User: The target is RNA polymerase subunit sigma-24 from Caldisericota, possibly just one domain.

Target: MDEDERLLIERAKSNPQNFGPLYDRYAEDVYRFILSRTHNPDEAENLTADTFYKALKSVKNFRGEASFESYLLRIAINTVYDWFKRKKYANLVPDYGEYELKNEELRKLLEEIEKLPLREREVIRMHYIEGKEPSEIEFILNISKSNFYRLLNGALYRLRNEMEKNEQQGNY

Starting binder: SRLKELKRKLAGDITVEDGLEWAIDVYESNKKHGPKYFSTKEEYIDDALDVVDTIQLKSEEDKQKAHAKFREYVASQ

Folding the sequences together gives this model.
């Protein structure tokens, strides 16, 4: 955590009215994170607002044990999964937009990732699709480093087996 | 991007070097957070070795190689 971010956090802890700069800094990233999971812009806007509201109420408890972005994303992921439970969506079909539809192999890979068990899916998605470092993912998902690698290995194994099966069946 | 890295990893086997890298990362993380969860260096080592045991390495021989290289790393610290 850099010194400018530390100062913004300290100001927000002392007075909630100082939270605006943290919102401005992170709102787009939180929104995109949520949108990639809900595939619904209006719901993503609502859940982004919910995330920042919860973050504001709990910011005095933030001890700098991770980046502030990771702290926000821990709140965001929990908010998203509570939303899924309310809507009882067992299977959402991802809408990756036009740029993702240009690459059939990428689209199929993303579809296979969505079939993974939840924690394996998030580990693969956060690391390889969203570019997060292992330590960030551990914090966001509240898992150990060893569990991170067990989940990563499991996800790679399942995806590799699906790729081999598709090659044998000619589903290229 | 990391998407290309994922594709390369899906095309290749998990190697002895991959297993070693993961074990070292677990061990170093356990050292940093040890007072919370572990009280001894051997516990840090055991958790890291358990990760190697769960990885889909080609053979028991490769698994034993990763274990040995990891213990050499620990001894060099």
């Amino acid at each position: 955590m850099d010194e400018d971010e530390r100062l913004l956090i300290e100001r927000a802890k002392s007075n909630p009215q100082n939270f605006g700069p943290l919102y401005d800094r992170y709102a787009e990233d939180v929104y995109r994170f949520i949108l990639s999971r809900t595939h619904n812009p209006d719901e993503a806007e609502n859940l982004t607002a919910d995330t920042f509201y919860k973050a504001l109420k709990s910011v005095k408890n933030f001890r700098g044990e991770a980046s502030f972005e990771s702290y926000l994303l821990r709140i965001a992921i929990n908010t998203v999964y509570d939303w899924f439970k309310r809507k009882k969506y067992a299977n959402l079909v991802p809408d990756y937009g036009e740029y993702e539809l240009k690459n059939e192999e990428l689209r199929k890979l993303l579809e296979e990732i969505e079939k993974l068990p939840l924690r394996e899916r998030e580990v693969i998605r956060m690391h390889y699709i969203e570019g997060k470092e292992p330590s960030e993912i551990e914090f966001i998902l509240n898992i150990s480093k060893s569990n991170f690698y067990r989940l990563l290995n499991g996800a790679l194994y399942r995806l590799r087996n699906e790729m081999e099966k598709n090659e044998q069946q000619g589903n290229y | 991007s990391r998407l290309k890295e994922l594709k390369r990893k899906l095309a290749g086997d998990i190697t002895v070097e991959d297993g070693l890298e993961w074990a070292i990362d677990v061990y170093e993380s356990n050292k940093k957070h040890g007072p919370k969860y572990f009280s001894t260096k051997e516990e840090y080592i055991d958790d890291a070795l358990d990760v190697v045991d769960t990885i889909q390495l080609k053979s028991e021989e490769d698994k034993q190689k990763a274990h040995a290289k990891f213990r050499e790393y620990v001894a060099s610290q």

None of these binders has been made or tested; all structures and outcomes are predictions.

In the binder's first helix, Arg2 hydrogen-bonds to target His127 and Lys132 and pairs with Glu133. Leu3 touches target Leu106, and Leu6 meets target Ile124 and Tyr128. If I introduce R2K, L3V and L6P, does predicted binding go down?

Expert: Yes, it drops sharply, and no reliable pose emerges. Proline probably disrupts the helix, though the other changes may contribute.

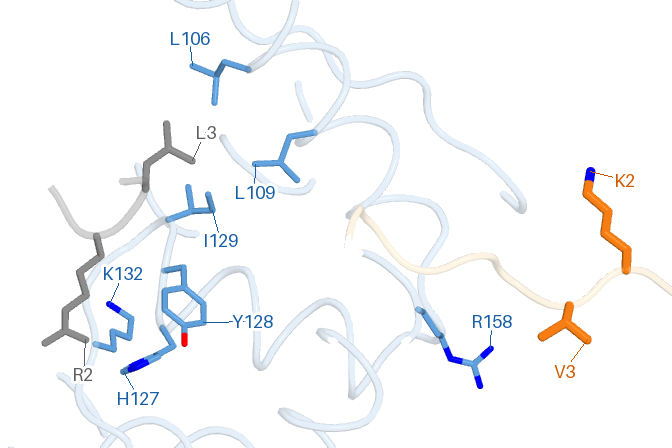
R2K and L3V overlaid on the earlier pose near target Leu106, His127 and Tyr128, with old side chains gray, new ones orange and target residues blue. Here and below, any dashes link polar atoms that lie close in one sampled model; the discussion ignores those that don't recur across predictions.

User: Binder Glu5, like Leu6, touches target Tyr128, while loop residue Ile55 grazes target Asn153. Which direction does predicted affinity move with E5Q, L6P and I55P?

Expert: Steeply downward, with no dependable placement. Pro6 recurs, again suggesting a damaged helix.

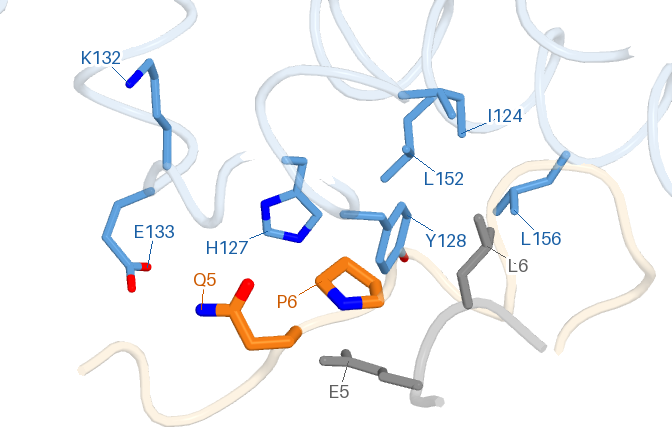
L6P and E5Q overlaid on the earlier pose near target Ile124 and Tyr128.

User: At those same positions, what's the likely effect of E5A, L6Y and I55F?

Expert: A predicted loss in binding. Binder Tyr6 additionally reaches target Leu109, Leu156 and Leu159, and Phe55 meets target Asn153. However, Ala5 loses contact and Arg2 loses its hydrogen bonds. Tyrosine's bulk may displace the helix.

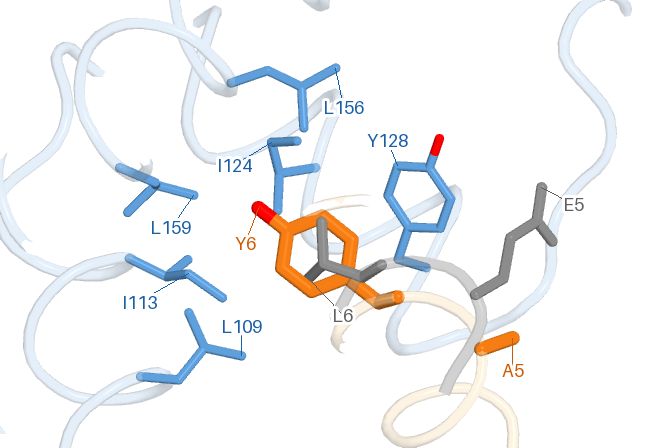
L6Y and E5A near target Leu109, Ile124 and Tyr128.

User: Binder Val26, in helix two, rests against target Lys145, Ser146 and Tyr149. Suppose V26D were present, with R2Q and E5K beside target Tyr128. Would the predicted binding be poorer?

Expert: Yes, much poorer, with no trustworthy pose. Partly burying a charge at position 26 is one plausible cost.

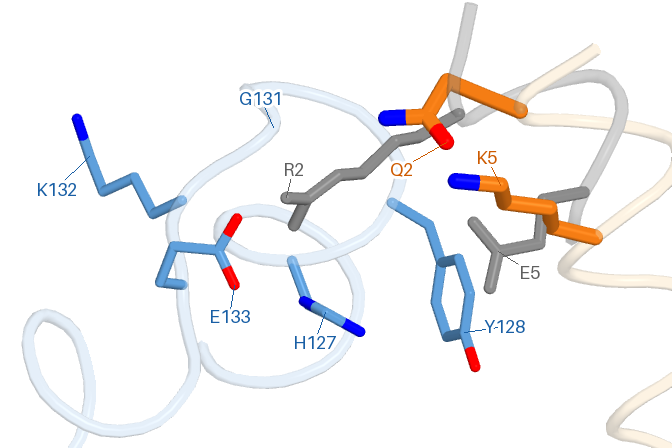
R2Q and E5K near target His127, Tyr128 and Glu133.

User: Binder Leu10 nestles among target Leu156, Leu159 and Met163, and loop residue Ile14 brushes target Asn153 and Arg160. Do L10K, I14M and V26A weaken the modelled interaction?

Expert: Yes, greatly, leaving the binder's position uncertain. Lysine probably suits that oily patch badly, and alanine fills less space than valine.

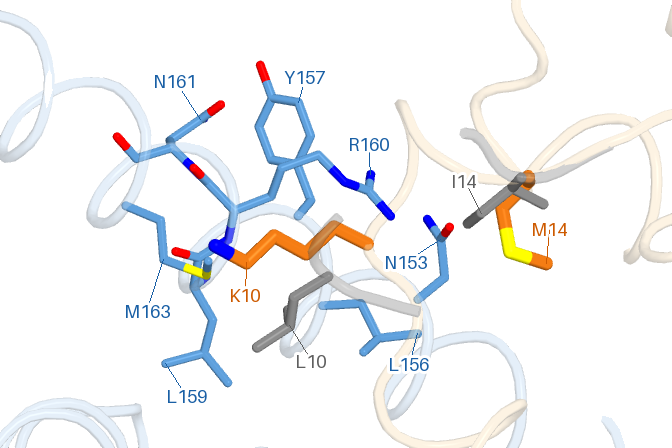
L10K and I14M overlaid on the earlier pose near target Leu156, Leu159 and Arg160.

User: Revisiting those nonpolar contacts, is the L6Y, L10R, V26Q variant predicted to bind worse than the working design?

Expert: Yes, far worse, and no convincing complex forms. Charged or polar groups at 10 and 26 probably spoil the packing.

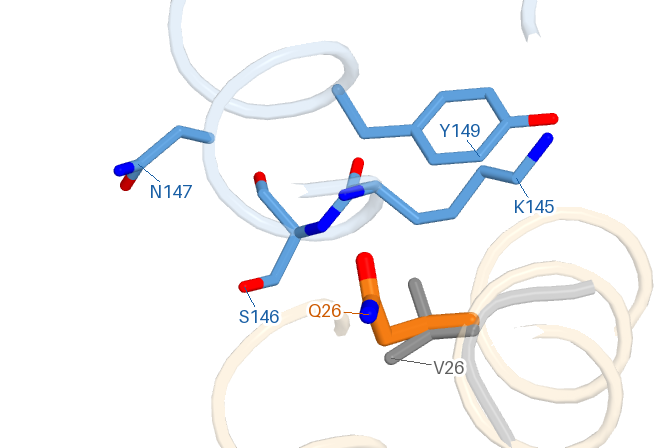
V26Q overlaid on the earlier pose near target Lys145, Ser146 and Tyr149.

User: Binder Arg2 has its polar network around target His127, Ala11 has no consistent contact, and Trp22 touches target Tyr149 and Leu152. If I introduce R2M, A11R and W22M, does predicted binding go down?

Expert: No, it goes up, and this becomes the working design. Met2 lies against target Tyr128, Arg11 skims target Met163 and Glu167, and Met22 keeps target Tyr149. Binder Leu10 also gains packing against target Arg160. Arg2's network seems dispensable, but no single change can be credited.

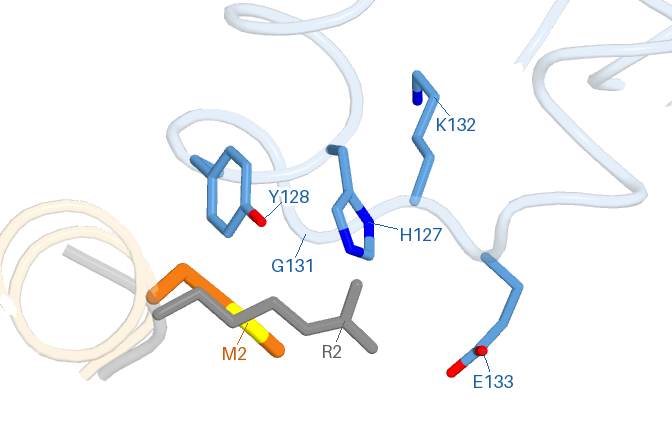
R2M near target His127, Tyr128 and Glu133.

User: Binder Asp25 forms a salt bridge with target Lys145 and a hydrogen bond with Tyr149. Binder Ser29 touches that lysine, and Asp50 grazes target Arg150. Which direction does predicted affinity move with D25I, S29D and D50Q?

Expert: Downward. Gln50 hydrogen-bonds to target Arg150, but Ile25 keeps only nonpolar contacts, and Asp29 touches target Lys145 without replacing the salt bridge. Losing that pairing probably matters.

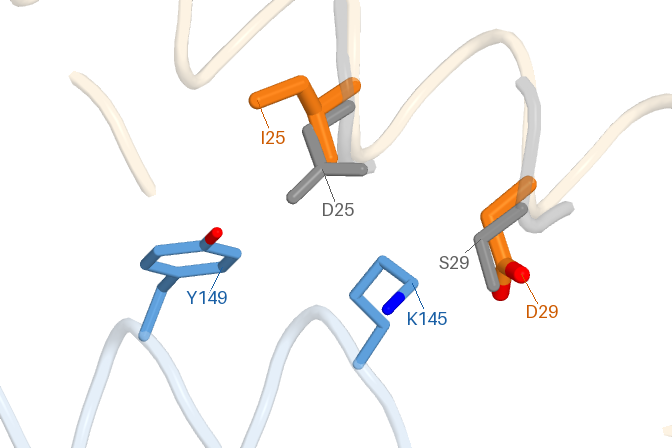
D25I and S29D near target Lys145 and Tyr149.

User: Binder Leu6 now contacts target Leu109, Ile124 and Tyr128, Lys7 pairs with target Glu105, and Lys9 touches target Tyr128, its backbone bonding to Arg160. What's the likely effect of L6Y, K7G and K9E?

Expert: Binding is predicted to weaken. Tyr6 loses target Ile124, Gly7 gives up the salt bridge, and Glu9 only skims target Tyr128, which binder Met2 and Glu5 also release. The helix seems to shift, perhaps loosened by glycine.

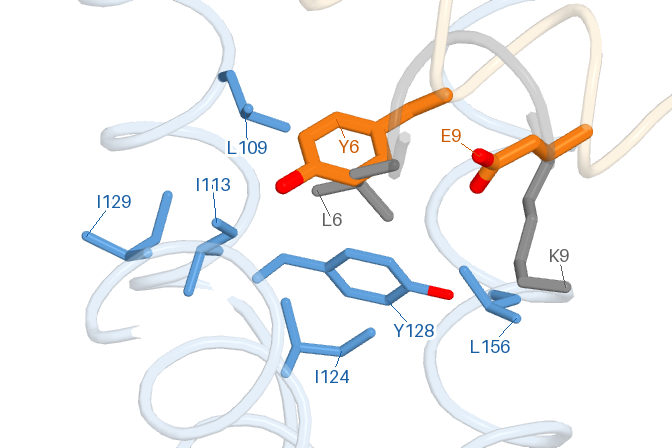
L6Y and K9E near target Leu109, Ile124 and Tyr128.

User: Binder Asp25 and Ser29 sit at target Lys145, and loop residue Tyr37 touches target Ser144. Suppose D25Q, S29N and Y37L were present. Would this be a poorer predicted binder?

Expert: Yes, a poorer one. Asn29 still meets target Lys145, but Leu37 loses contact. Gln25 keeps the hydrogen bond to target Tyr149 without the salt bridge, suggesting that the charge matters.

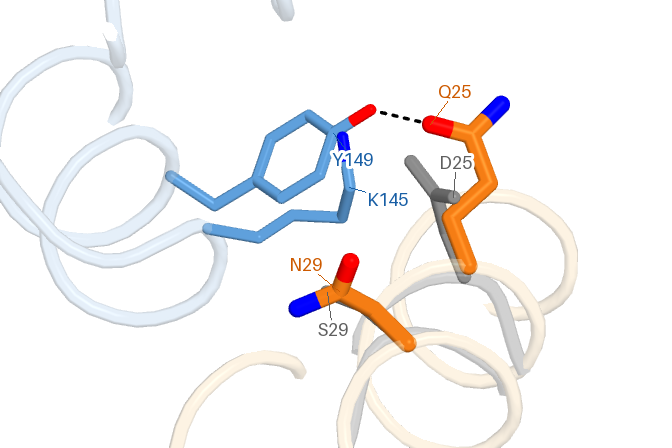
D25Q and S29N near target Lys145 and Tyr149.

User: Binder Arg11 brushes target Met163 and Glu167, Met22 touches target Tyr149, and Thr54 hydrogen-bonds to target Asn153. Do R11V, M22S and T54D weaken the modelled interaction?

Expert: Yes, they weaken it. Val11 loses contact, Asp54 trades its hydrogen bond for a salt bridge with target Arg150, and binder Leu10 stops packing against target Arg160. Ser22 still reaches target Tyr149, but presumably covers less of the ring.

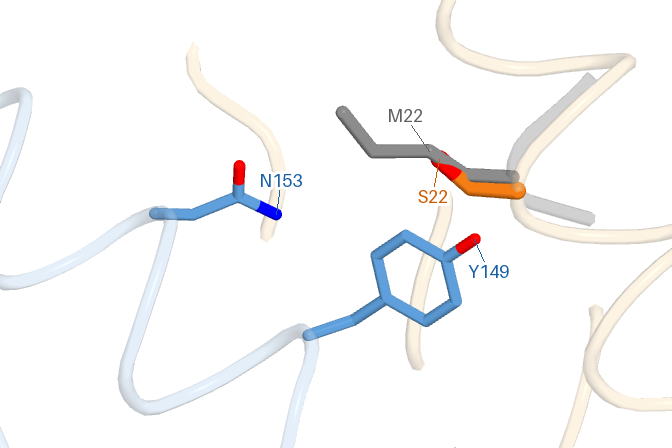
M22S near target Tyr149 and Asn153.

User: Binder Leu10 occupies the patch around target Leu156, Ile14 grazes target Arg160, and Val51 contacts target Ser146, Tyr149 and Arg150. Is the L10Q, I14V, V51E variant predicted to bind worse than the working design?

Expert: Yes, far worse, with no credible pose. Even an uncharged polar residue may be unwelcome at 10, though burying Glu51 could also be responsible.

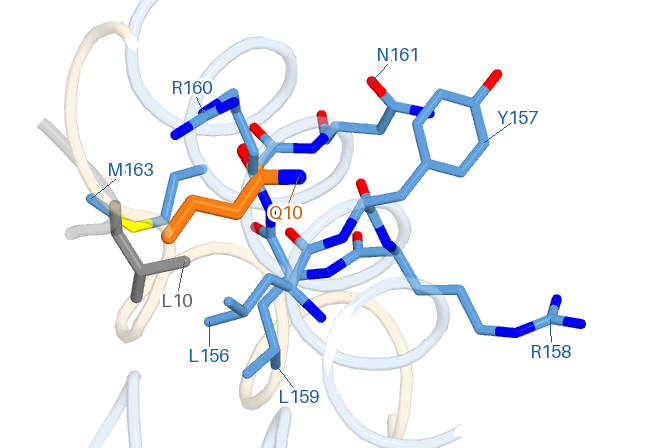
L10Q overlaid on the earlier pose near target Leu156, Leu159 and Met163.

User: Binder Lys9 contacts target Tyr128 and Arg160, while Ser1 and Ala66 have no lasting contact. If I introduce S1G, K9F and A66V, does predicted binding go down?

Expert: No, it rises, making this the working design. Phe9 settles against target Leu156, and binder Glu5 gains a hydrogen bond to target Tyr128, although Leu6 loses target Ile124. Gly1 and Val66 stay clear. Extra hydrophobic packing is a plausible reason, but K9F is not isolated.

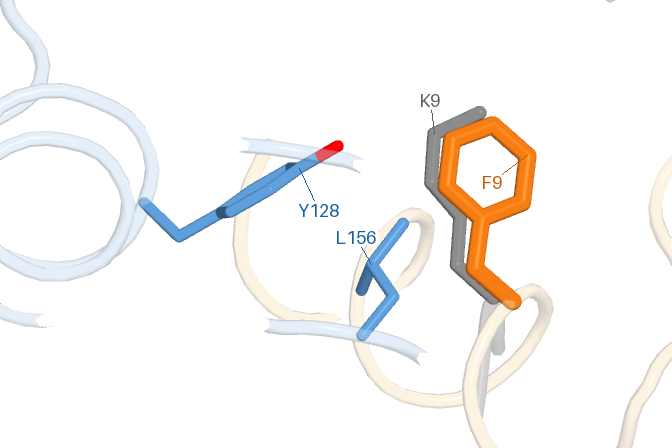
K9F near target Tyr128 and Leu156.

User: Binder Met2 touches target His127 and Tyr128. In the loops, Thr40 has no regular contact and Gln56 leans on target Tyr157. Which direction does predicted affinity move with M2K, T40S and Q56E?

Expert: Nowhere much, so the working design stays. Lys2 keeps those contacts, adds target Gly131 and pairs with Glu133. Glu56 retains target Tyr157, and Ser40 remains uninvolved. The new salt bridge may be too exposed to add much.

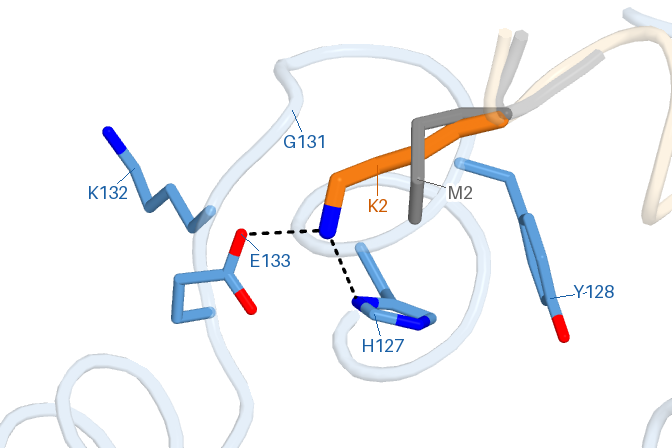
M2K near target His127, Tyr128 and Glu133.

User: Binder Gly12, in a loop, brushes target Arg160, Asp25 pairs with target Lys145, and Gln56 touches target Tyr157. What's the likely effect of G12D, D25K and Q56Y?

Expert: A large loss in binding is expected. Asp12's backbone bonds to target Arg160, and Tyr56 touches target Tyr157 and Arg160. But Lys25 loses both the salt bridge and the hydrogen bond to target Tyr149, and probably repels target Lys145.

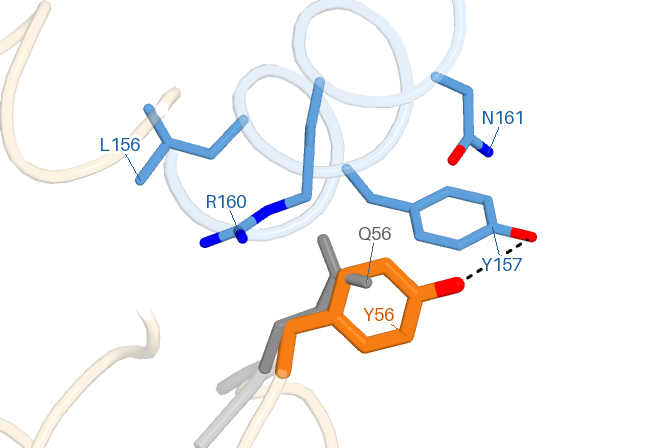
Q56Y near target Tyr157 and Arg160.

User: Which design is best overall?

Expert: The round thirteen design, carrying S1G, R2M, K9F, A11R, W22M and A66V. It is predicted to bind far better than the start, with a confidently modelled interface.

Final binder: GMLKELKRFLRGDITVEDGLEMAIDVYESNKKHGPKYFSTKEEYIDDALDVVDTIQLKSEEDKQKVHAKFREYVASQ

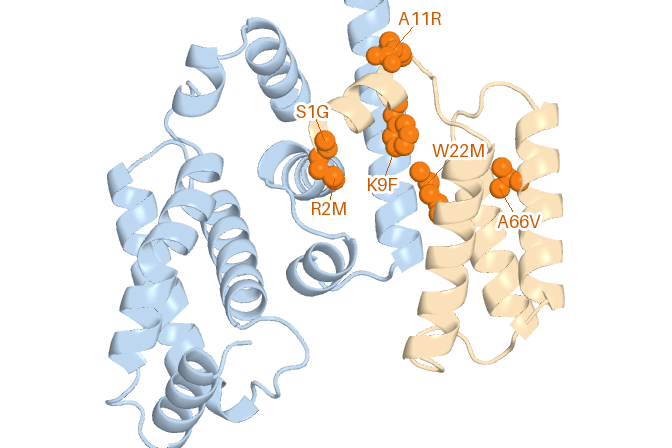
The whole final complex, target pale blue and binder pale orange, with side chains that differ from the start as orange spheres.

User: What does this target want from a binder?

Expert: The predictions favor an intact first helix, with Leu3 against target Leu106, Leu6 against Tyr128, and Phe9 and Leu10 on the hydrophobic patch around target Leu156. Binder Glu5 hydrogen-bonds to target Tyr128, and Lys7 pairs with target Glu105. Position 2 accommodates methionine or lysine.

Around target Tyr149, they favor nonpolar binder Met22, Val26 and Val51. Polar partners border these: binder Asp25 for target Lys145, Asp47 for target Ser146 and Arg150, and Thr54 for target Asn153.

Because every round combines changes, individual effects remain inferences. Still, the predictions argue against proline or tyrosine at 6, polar or charged side chains at 10, 26 and 51, shrinking Val26, and removing the negative charge at 25.